# Reading an antibody interface with a Geodermatophilaceae monooxygenase

The starting design is an antibody Fv that sits across helices and neighbouring strand and loop residues of its target, an antibiotic biosynthesis monooxygenase from Geodermatophilaceae.

Target sequence: MFVVTRFRPPDRAALLADGAVLLDALRARPGFLGGEFGTAADDDGLCALLTTWEGVGAYRRALSAAEVKIAGAPVWVHAVDEPGVYLDS

Starting design: VH: QVELVQSGAEVKKPGESLKISCKGSGYNFSTYFLGWVRQAPGKGLEWMGEILLFNRLTEYSPSFQGQVTISADKSISTAYLQWSSLKASDTAMYYCARERSSGDTLEYWGQGTLVTVSS VL: DIALTQPASVSGSPGQSITISCTGTSSDVGDYESVSWYQQHPGKAPKLMIYEVSKRASGVSNRFSGSKSGNTASLTISGLQAEDEADYYCSSQPYSTNLLVFGGGTKLTVL

Modelled complex:
């Protein structure tokens, strides 16, 4: 399964820096399979975080870890209000 | 200080809709899962599902999938539990609860909302 | 919530120790550090007592302890007191399902 979270931050450089810290925290969590943080090719105000997990449970548990909550606070505040979790078919 | 305050008791008839609320204060609502737990009169605790406020990630127990809707309004730090058509078997105490600062156990509990559904 | 089995009731006298069991599968109890225990007095919301098998929640007396062996988690209450009379629930969150599961509950009577 994979998760896509899109962001419209007021400061793209700050978001990318904070996103790198968040991604490092997520890498340490059981069941993390990979992830990328990037910017839209044709929209300077749009960023995305893609992560891949062994399952929804691993993702859910990662979000509950204190280190992830701390690193995620300055990132998730800029998240677009939309579904982000995609299950394998 | 973390607090969860639920809406007041409800008396309803079968087939009516209902939306009950849980308002949180004293913490950052964006990063914590908030769960809903049912307790029928004289019975045990049943986990219904949860929501993460920043992305509206919702998860439902299989027993409640399609039976209720969990939602939130992050601008007012409030989560909701909603029925489109109540049944008499929905008569229960409903608790909201927030996870610990680290881990996924339910540390902070609301006072409960009693829902009574009868003809 | 059929995954975690608790005795329906246990009883003890003041000052004694009692143990409440919670038995599941290896995916519910054996392989995870996710077992928690909740106390509920009549008419009140549940209160978290033990998390991660053996860690006491803030403000919980050291008379409450948790342990795990194989697929069975245990809550032990030493120096039993009248205010310990309540319902006790174990819970777990299996790795693969992300579903929180409660045990059926145990009524503790202090004689």
């Amino acid at each position: 399964m994979f998760v896509v979270t899109r962001f419209r931050p007021p400061d793209r450089a700050a978001l990318l820096a904070d996103g790198a810290v968040l991604l490092d925290a997520l890498r340490a969590r059981p069941g993390f399979l990979g992830g990328e943080f990037g910017t839209a090719a044709d929209d300077d105000g749009l960023c995305a975080l893609l992560t891949t997990w062994e399952g929804v449970g691993a993702y859910r548990r990662a979000l509950s870890a204190a280190e992830v909550k701390i690193a995620g606070a300055p990132v998730w505040v800029h998240a677009v209000d939309e579904p982000g979790v995609y299950l394998d078919s | 200080q973390v607090e969860l305050v639920q809406s007041g008791a409800e008396v309803k008839k079968p087939g009516e809709s209902l939306k009950i609320s849980c308002k949180g204060s004293g913490y950052n609502f964006s990063t914590y899962f908030l769960g809903w737990v049912r307790q029928a009169p004289g019975k045990g605790l049943e986990w219904m599902g949860e929501i993460l406020l920043f992305n509206r990630l919702t998860e439902y127990s299989p027993s409640f999938q399609g039976q209720v809707t969990i939602s939130a309004d992050k601008s007012i730090s409030t989560a909701y539990l909603q029925w489109s058509s109540l049944k008499a078997s929905d008569t229960a105490m409903y608790y909201c609860a927030r996870e610990r600062s680290s881990g996924d156990t339910l540390e902070y509990w609301g006072q409960g909302t009693l829902v009574t559904v009868s003809s | 919530d059929i995954a975690l089995t608790q005795p329906a009731s246990v009883s003890g006298s003041p000052g004694q120790s009692i143990t409440i069991s919670c038995t599941g599968t290896s995916s519910d109890v054996g392989d995870y550090e996710s077992v928690s225990w909740y106390q509920q007095h009549p008419g009140k919301a549940p209160k978290l007592m033990i998390y991660e098998v053996s860690k006491r929640a803030s403000g919980v007396s050291n008379r409450f302890s948790g342990s795990k062996s194989g697929n069975t988690a245990s809550l032990t209450i030493s120096g039993l007191q009248a205010e310990d009379e309540a319902d006790y629930y174990c819970s777990s969150q299996p790795y693969s399902t992300n579903l929180l599961v409660f045990g059926g509950g145990t009524k503790l009577t202090v004689l």

All structures and outcomes here are computed, not measured, and real binding may differ. Residues are numbered sequentially along each chain, without an antibody numbering scheme.

Heavy-chain Glu50 and Glu99 form salt bridges with target Arg60, and Glu99 also pairs with target Lys69. Heavy-chain Phe33 and Leu52 lie against target Leu63, heavy-chain Phe54 meets target Trp76, and heavy-chain Arg56 pairs with target Asp81. Light-chain CDR-L3 rests beside target Gly57 and Arg61.

Each candidate is built on the best design so far, the baseline, and compared with it.

## CDR-L3 and CDR-H2 at the charged contacts

Is light-chain p.Pro94Asp tolerated without loss of predicted affinity? Yes, and predicted affinity even improves. The backbone of Pro94 hydrogen-bonds to target Arg61, whereas Asp94 has no lasting contact. Light-chain Tyr95 also loses its backbone bond to that arginine, but light-chain Gln93 now leans on it, and heavy-chain Thr31 meets target Ala73 and Trp76. Removing the rigid proline may let the loop settle differently, and an acid may suit the positive surroundings. This candidate becomes the baseline.

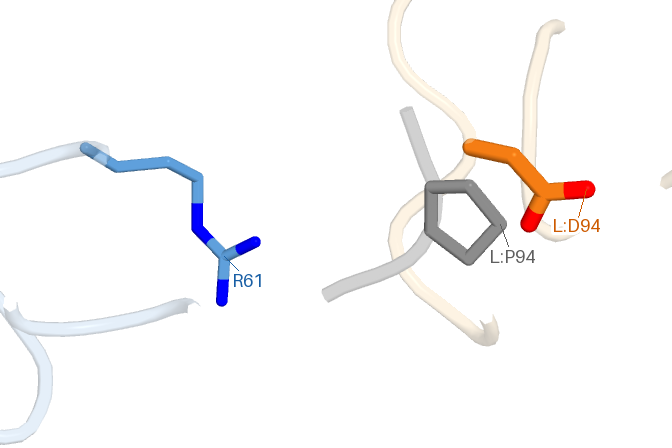
Light-chain p.Pro94Asp beside target Arg61, with the old side chain gray, the new one orange and the target blue. Each close-up shows one of several predicted models, with close polar atoms joined by dashes; a bond that most other predictions lack is treated as absent in the text.

What is the expected effect of heavy-chain p.Arg56Thr on binding? It is likely impaired, so the baseline stays. Arg56 in CDR-H2 forms a salt bridge with target Asp81, while the short, neutral threonine only grazes the target loop from Asp81 to Pro83. Lost reach and charge probably account for the drop.

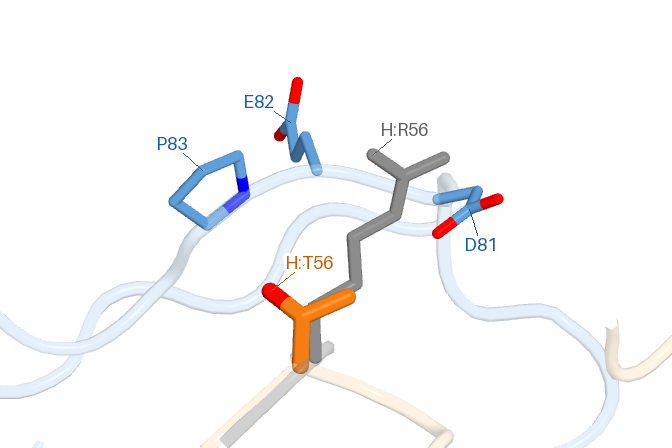
Heavy-chain p.Arg56Thr with target Asp81, Glu82 and Pro83.

True or false: heavy-chain p.Asn28Asp with p.Phe54Leu weakens predicted binding? False; it barely shifts, and the pair is not kept. In CDR-H1, Asp28 gives up the hydrogen bond from Asn28 to the backbone of target Ala73. Phe54 touches target Thr5, Leu63 and Trp76, of which the smaller leucine retains only Trp76. Meanwhile, heavy-chain Asn55 gains a backbone bond with target Gly84 and heavy-chain Leu57 reaches target Val56, so gains may offset losses.

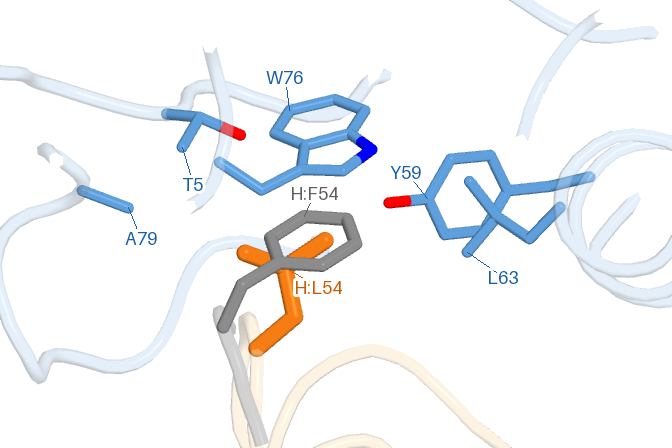
Heavy-chain p.Phe54Leu among target Thr5, Leu63 and Trp76.

How does heavy-chain p.Glu50Trp with light-chain p.Gln93Leu compare with the baseline in predicted affinity? It falls short. Trp50 lies against target Arg60 but cannot replace the glutamate's salt bridge, and heavy-chain Glu99 loses its bridge to that arginine too. Light-chain Leu93 still touches target Arg61, without the glutamine's hydrogen bond. Both changes take a polar partner from an arginine, and either could be responsible.

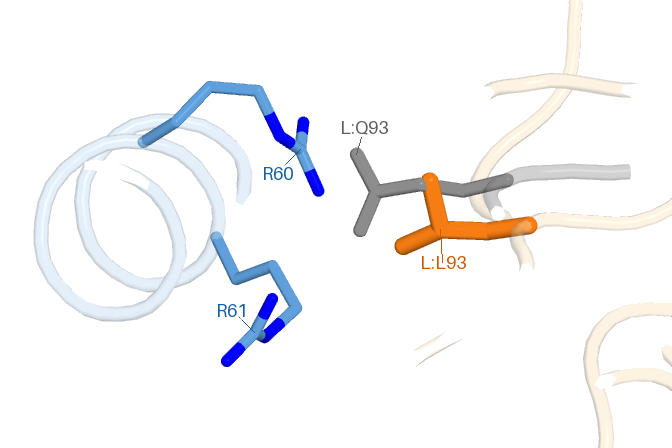
Light-chain p.Gln93Leu beside target Arg60 and Arg61.

Were the binder to carry heavy-chain p.Glu50Asp, how would it fare? Likely far worse than the baseline. Aspartate keeps the salt bridge with target Arg60, but heavy-chain Phe33 loses target Leu63, and heavy-chain Asn28 and Thr31 lose target Ala73. A side chain shorter by one carbon may hold the bridge only at the expense of the surrounding fit.

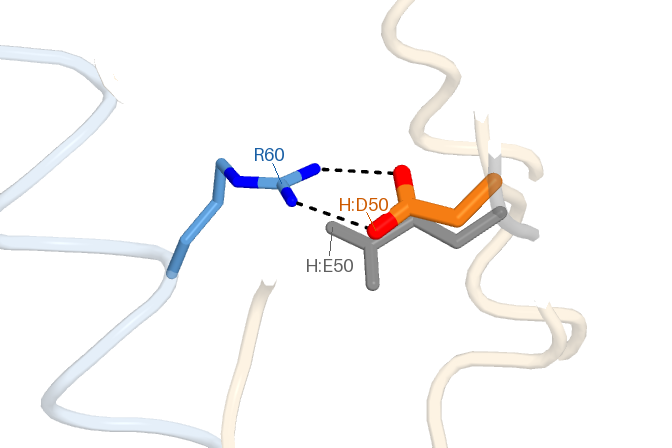
Heavy-chain p.Glu50Asp with target Arg60.

Where does a candidate with heavy-chain p.Leu52Ser and light-chain p.Gln93Arg and p.Tyr95Ile land? Far below the baseline, in the prediction. Heavy-chain Ser52 loses the leucine's hydrophobic contact with target Leu63. Light-chain Arg93 abandons the glutamine's bond to target Arg61 and brings positive charge close to target Arg60, while light-chain Ile95 hardly reaches the target Arg61 that tyrosine lay against. Each is a plausible cost, but their shares cannot be separated.

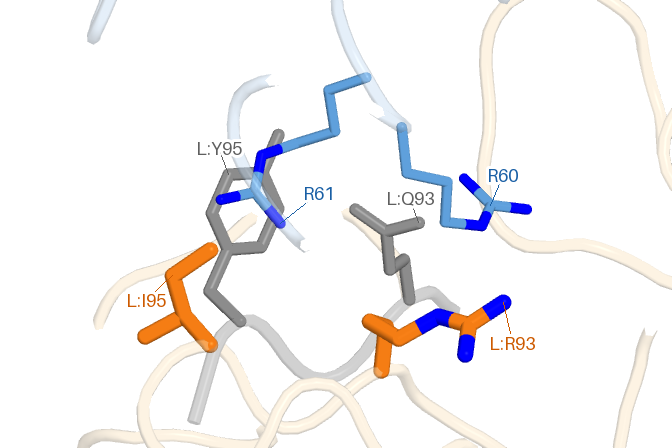
Light-chain p.Gln93Arg and p.Tyr95Ile near target Arg60 and Arg61.

## CDR-H3 beside target Ala66

Is heavy-chain p.Ser102Asn tolerated without loss of predicted affinity? Yes, with that affinity about unchanged. Both residues touch target Ala66, and asparagine adds a hydrogen bond to its backbone. However, bonds from heavy-chain Gly103 to target Lys69 and from heavy-chain Asn28 to target Ala73 disappear, perhaps cancelling the gain. The baseline keeps serine.

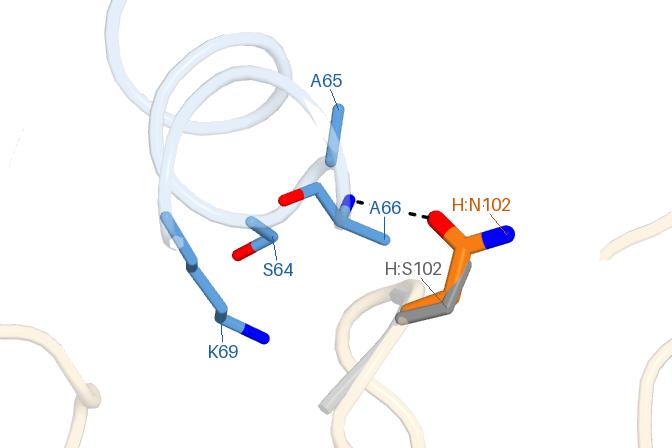
Heavy-chain p.Ser102Asn with target Ser64, Ala65, Ala66 and Lys69.

## The target's helices and adjoining strands

What binding outcome is expected from heavy-chain p.Leu52Asp and p.Phe54Tyr with light-chain p.Asn98Gln? Binding is likely much impaired. In the baseline, heavy-chain Leu52 and Phe54 cover target Leu63, and light-chain Asn98 touches target Gly57 and hydrogen-bonds to target Arg61. The candidate cannot be placed reliably, so its contacts are unknown. A charge facing the hydrophobic patch is one possible cause.

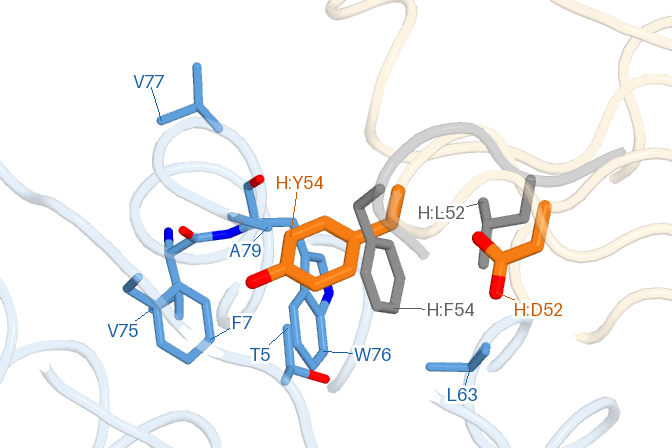
Heavy-chain p.Phe54Tyr and p.Leu52Asp, laid onto the earlier design's pose, near target Thr5, Leu63 and Trp76.

True or false: heavy-chain p.Asn55Asp weakens predicted binding? True, and by a large margin. Both residues hydrogen-bond to target Tyr59, so the contacts do not explain the result. The side chains are nearly the same shape, which suggests that the new charge is unwelcome, perhaps because the target's acidic Asp81 and Glu82 lie nearby.

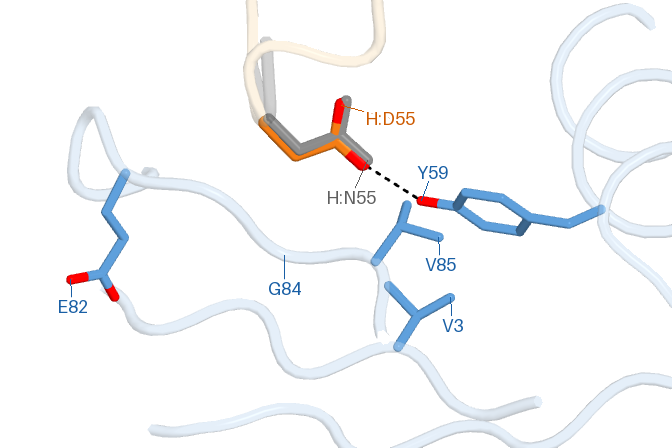
Heavy-chain p.Asn55Asp among target Tyr59, Glu82, Gly84 and Val85.

How does light-chain p.Gln93Trp compare with the baseline in predicted affinity? It falls far short. Glutamine touches and hydrogen-bonds to target Arg61, whereas the bulky tryptophan rests on target Arg60. Heavy-chain Asp104 gains a salt bridge with target Arg60, but CDR-H1 loses contacts with target Ala73. Light-chain position 93 appears to suit a slim, neutral hydrogen-bonding residue.

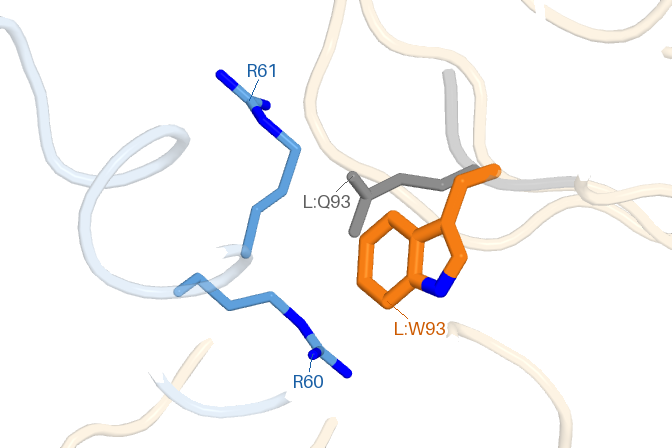
Light-chain p.Gln93Trp beside target Arg60 and Arg61.

Were the binder to carry heavy-chain p.Phe33Tyr and p.Phe54Arg, how would it fare? Likely far worse. Heavy-chain Phe33 lies against target Arg60 and Leu63, and heavy-chain Phe54 against target Thr5, Leu63 and Trp76. No trustworthy arrangement emerges for their replacements. An added hydroxyl and a positive charge may both be hard to house in these largely nonpolar contacts, though neither is tested alone.

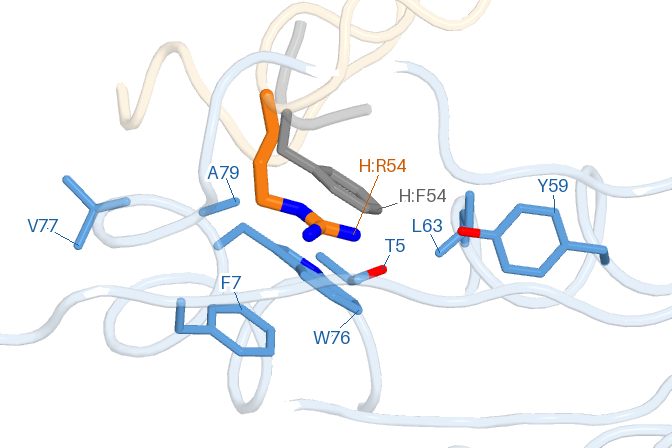
Heavy-chain p.Phe54Arg, laid onto the earlier design's pose, near target Thr5, Leu63 and Trp76.

## The heavy-chain loops around target Lys69 and Trp76

Where does heavy-chain p.Thr31Ile with p.Asp104Glu land? Above the baseline in predicted binding, and both changes carry forward. Thr31 touches target Ala73 and Trp76; the more hydrophobic isoleucine keeps Trp76 and meets target Lys69. In CDR-H3, Asp104 only brushes target Arg60 and Ser64, while the longer glutamate settles against that arginine. Better packing at either site could explain the gain, which comes despite some lost hydrogen bonds elsewhere.

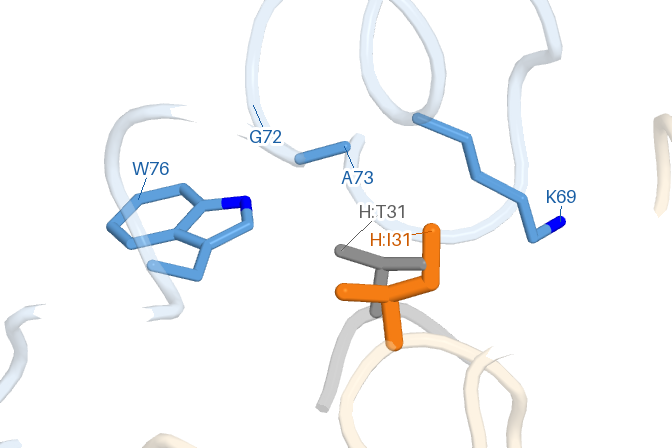
Heavy-chain p.Thr31Ile with target Lys69, Ala73 and Trp76.

Are heavy-chain p.Phe54Met and p.Gly103Asn tolerated without loss of predicted affinity? No, predicted affinity drops, and neither is kept. Methionine preserves the phenylalanine's contact with target Trp76 but loses target Leu63. Heavy-chain Gly103 bonds backbone to backbone with target Ser64; asparagine scarcely touches that serine, and the bond passes to heavy-chain Ser102, which stops packing against target Ala66. Glycine's flexibility may matter here, although the pair does not isolate it.

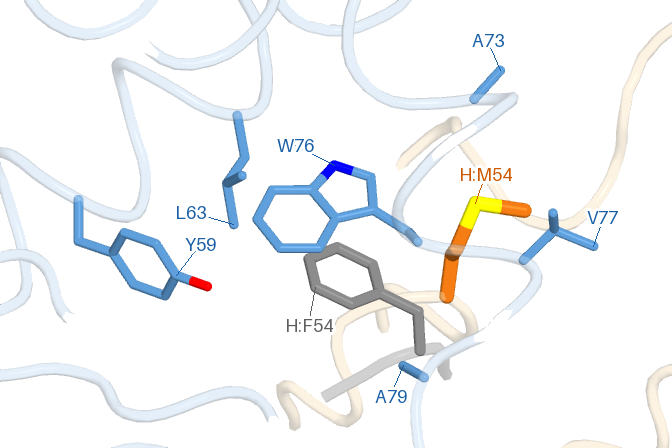
Heavy-chain p.Phe54Met among target Tyr59, Leu63 and Trp76.

What is the expected effect of heavy-chain p.Leu53Gln, p.Phe54Leu and p.Ser101Asp together? Binding is likely improved, and all three enter the baseline. Leu53 has no stable partner, whereas glutamine hydrogen-bonds to target Asp81. Heavy-chain Leu54 keeps target Trp76 but not Leu63, and heavy-chain Asp101 loses the serine's backbone bond to target Lys69, making only glancing contact.

Elsewhere, the backbone of heavy-chain Ile31 bonds to target Lys69, and heavy-chain Asn55 gains bonds to target Thr5 and Gly84. That Gly84 bond also appears in the earlier candidate with heavy-chain Leu54, so leucine may help CDR-H2 settle. That candidate shows no net gain, however, and the credit here stays with the combination.

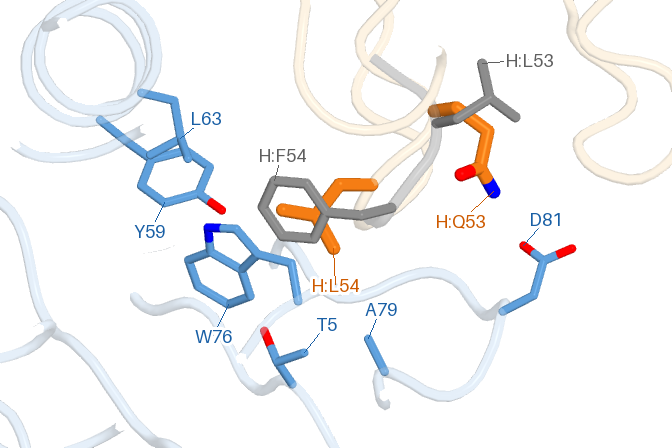
Heavy-chain p.Phe54Leu and p.Leu53Gln with target Thr5, Leu63, Trp76 and Asp81.

## CDR-H2 and its polar partners

True or false: heavy-chain p.Phe33Asp with p.Arg56Phe weakens predicted binding? True, it becomes far weaker. In the baseline, Phe33 lies against target Arg60, and heavy-chain Arg56 runs along target Asp81 to Pro83, holding the aspartate by a salt bridge and a bond to its backbone. The candidate has no dependable docked structure. Losing the aromatic surface, the charge pair or both probably accounts for the result.

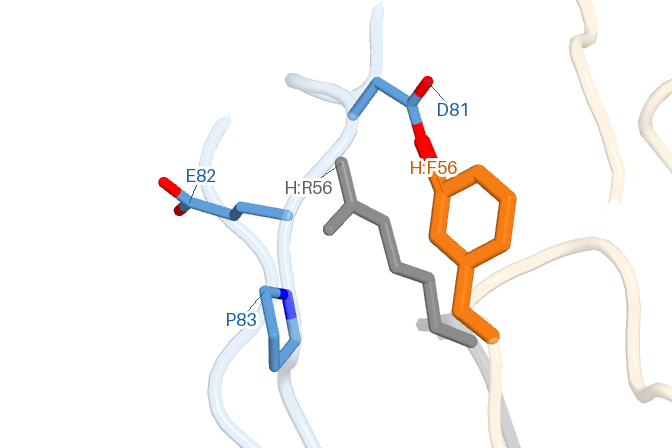
Heavy-chain p.Arg56Phe with target Asp81, Glu82 and Pro83.

How does a candidate with heavy-chain p.Asn55Asp and p.Glu104Asp plus light-chain p.Gln93Arg compare in predicted affinity? It falls far short of the baseline, and it docks differently. Heavy-chain Asp55 trades the asparagine's bonds to target Thr5, Tyr59 and Gly84 for the backbone of target Val56 and Gly57. Heavy-chain residue 104 leaves target Arg60 to pair with target Lys69. Light-chain Arg93 puts a like charge beside target Arg61, where glutamine offers a hydrogen bond. The new contacts apparently cannot make up for the old ones.

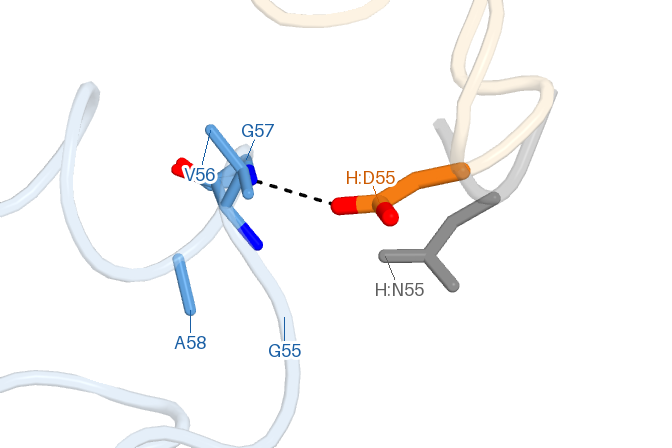
Heavy-chain p.Asn55Asp near target Gly55, Val56, Gly57 and Ala58, with the old binder laid onto the new pose.

Were the binder to carry heavy-chain p.Glu50Arg and p.Asp101Tyr, how would it fare? Likely far worse than the baseline. Arg50 replaces the salt bridge to target Arg60 with a close approach of positive charges, and heavy-chain Glu99 loses its hold on target Ser64 and Lys69. Heavy-chain Tyr101 covers target Ala66 and Lys69 more fully than aspartate does, and heavy-chain Glu59 picks up target Arg60, yet these gains seem insufficient. The charge reversal is the likelier cause, though it is not isolated.

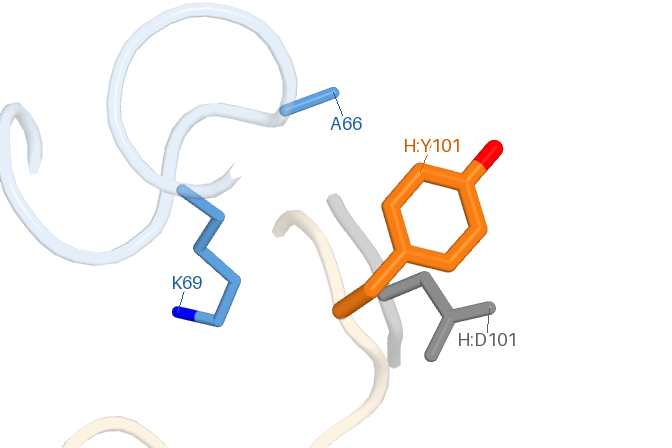
Heavy-chain p.Asp101Tyr beside target Ala66 and Lys69.

Where does heavy-chain p.Asn55Asp alone land against the present baseline? Far below it in predicted binding. The asparagine's bonds to target Thr5, Tyr59 and Gly84 give way to contact with target Gly55 and bonds to the backbone of target Val56 and Gly57. This single change is costly on two different baselines, which supports the inference that the site needs a neutral amide, able to donate hydrogen bonds as well as accept them.

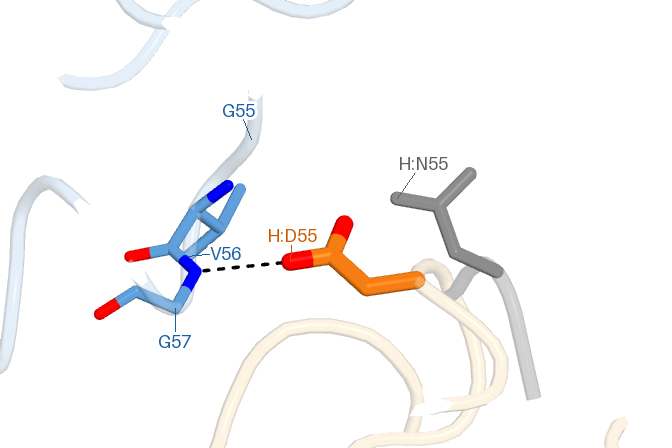
Heavy-chain p.Asn55Asp near target Gly55, Val56 and Gly57, with the old binder laid onto the new pose.

## The whole interface

The best design carries light-chain p.Pro94Asp and heavy-chain p.Thr31Ile, p.Leu53Gln, p.Phe54Leu, p.Ser101Asp and p.Asp104Glu. It is predicted to bind far better than the start, and its interface is modelled with confidence.

Final design: VH: QVELVQSGAEVKKPGESLKISCKGSGYNFSIYFLGWVRQAPGKGLEWMGEILQLNRLTEYSPSFQGQVTISADKSISTAYLQWSSLKASDTAMYYCARERDSGETLEYWGQGTLVTVSS VL: DIALTQPASVSGSPGQSITISCTGTSSDVGDYESVSWYQQHPGKAPKLMIYEVSKRASGVSNRFSGSKSGNTASLTISGLQAEDEADYYCSSQDYSTNLLVFGGGTKLTVL

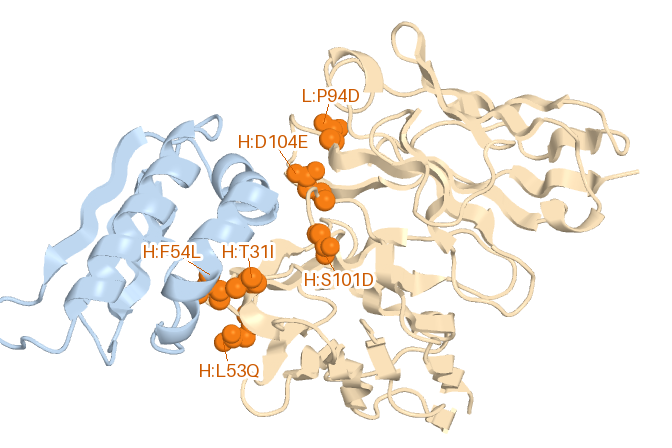
The final complex, with the target pale blue, the binder pale orange and side chains that differ from the start as orange spheres.

The predictions favor long acidic side chains facing the target's basic residues: heavy-chain Glu50 for target Arg60, and heavy-chain Glu99 for target Arg60 and Lys69. Charge alone seems insufficient, since even aspartate fares badly at heavy-chain 50. Target Arg61 is best served by light-chain Gln93, alongside Tyr95 and Asn98, with aspartate preferred to proline at light-chain 94.

At the target's acidic loop, they favor heavy-chain Arg56 against target Asp81 and a neutral heavy-chain Asn55 linking target Thr5, Tyr59 and Gly84. Nonpolar heavy-chain residues supply the packing: Phe33 on target Arg60, Leu52 on target Leu63, and Ile31 with leucine or phenylalanine at 54 on target Trp76. Heavy-chain Gly103 keeps a backbone bond to target Ser64. Heavy-chain Ile31, Gln53, Leu54, Asp101 and Glu104 are supported only as parts of combinations.

The clearest predicted liabilities are aspartate at heavy-chain 50 or 55, threonine at heavy-chain 56 and tryptophan at light-chain 93. Less directly, the combined changes argue against positive charges beside target Arg60 and Arg61, and against polar or charged replacements at heavy-chain 33, 52 and 54.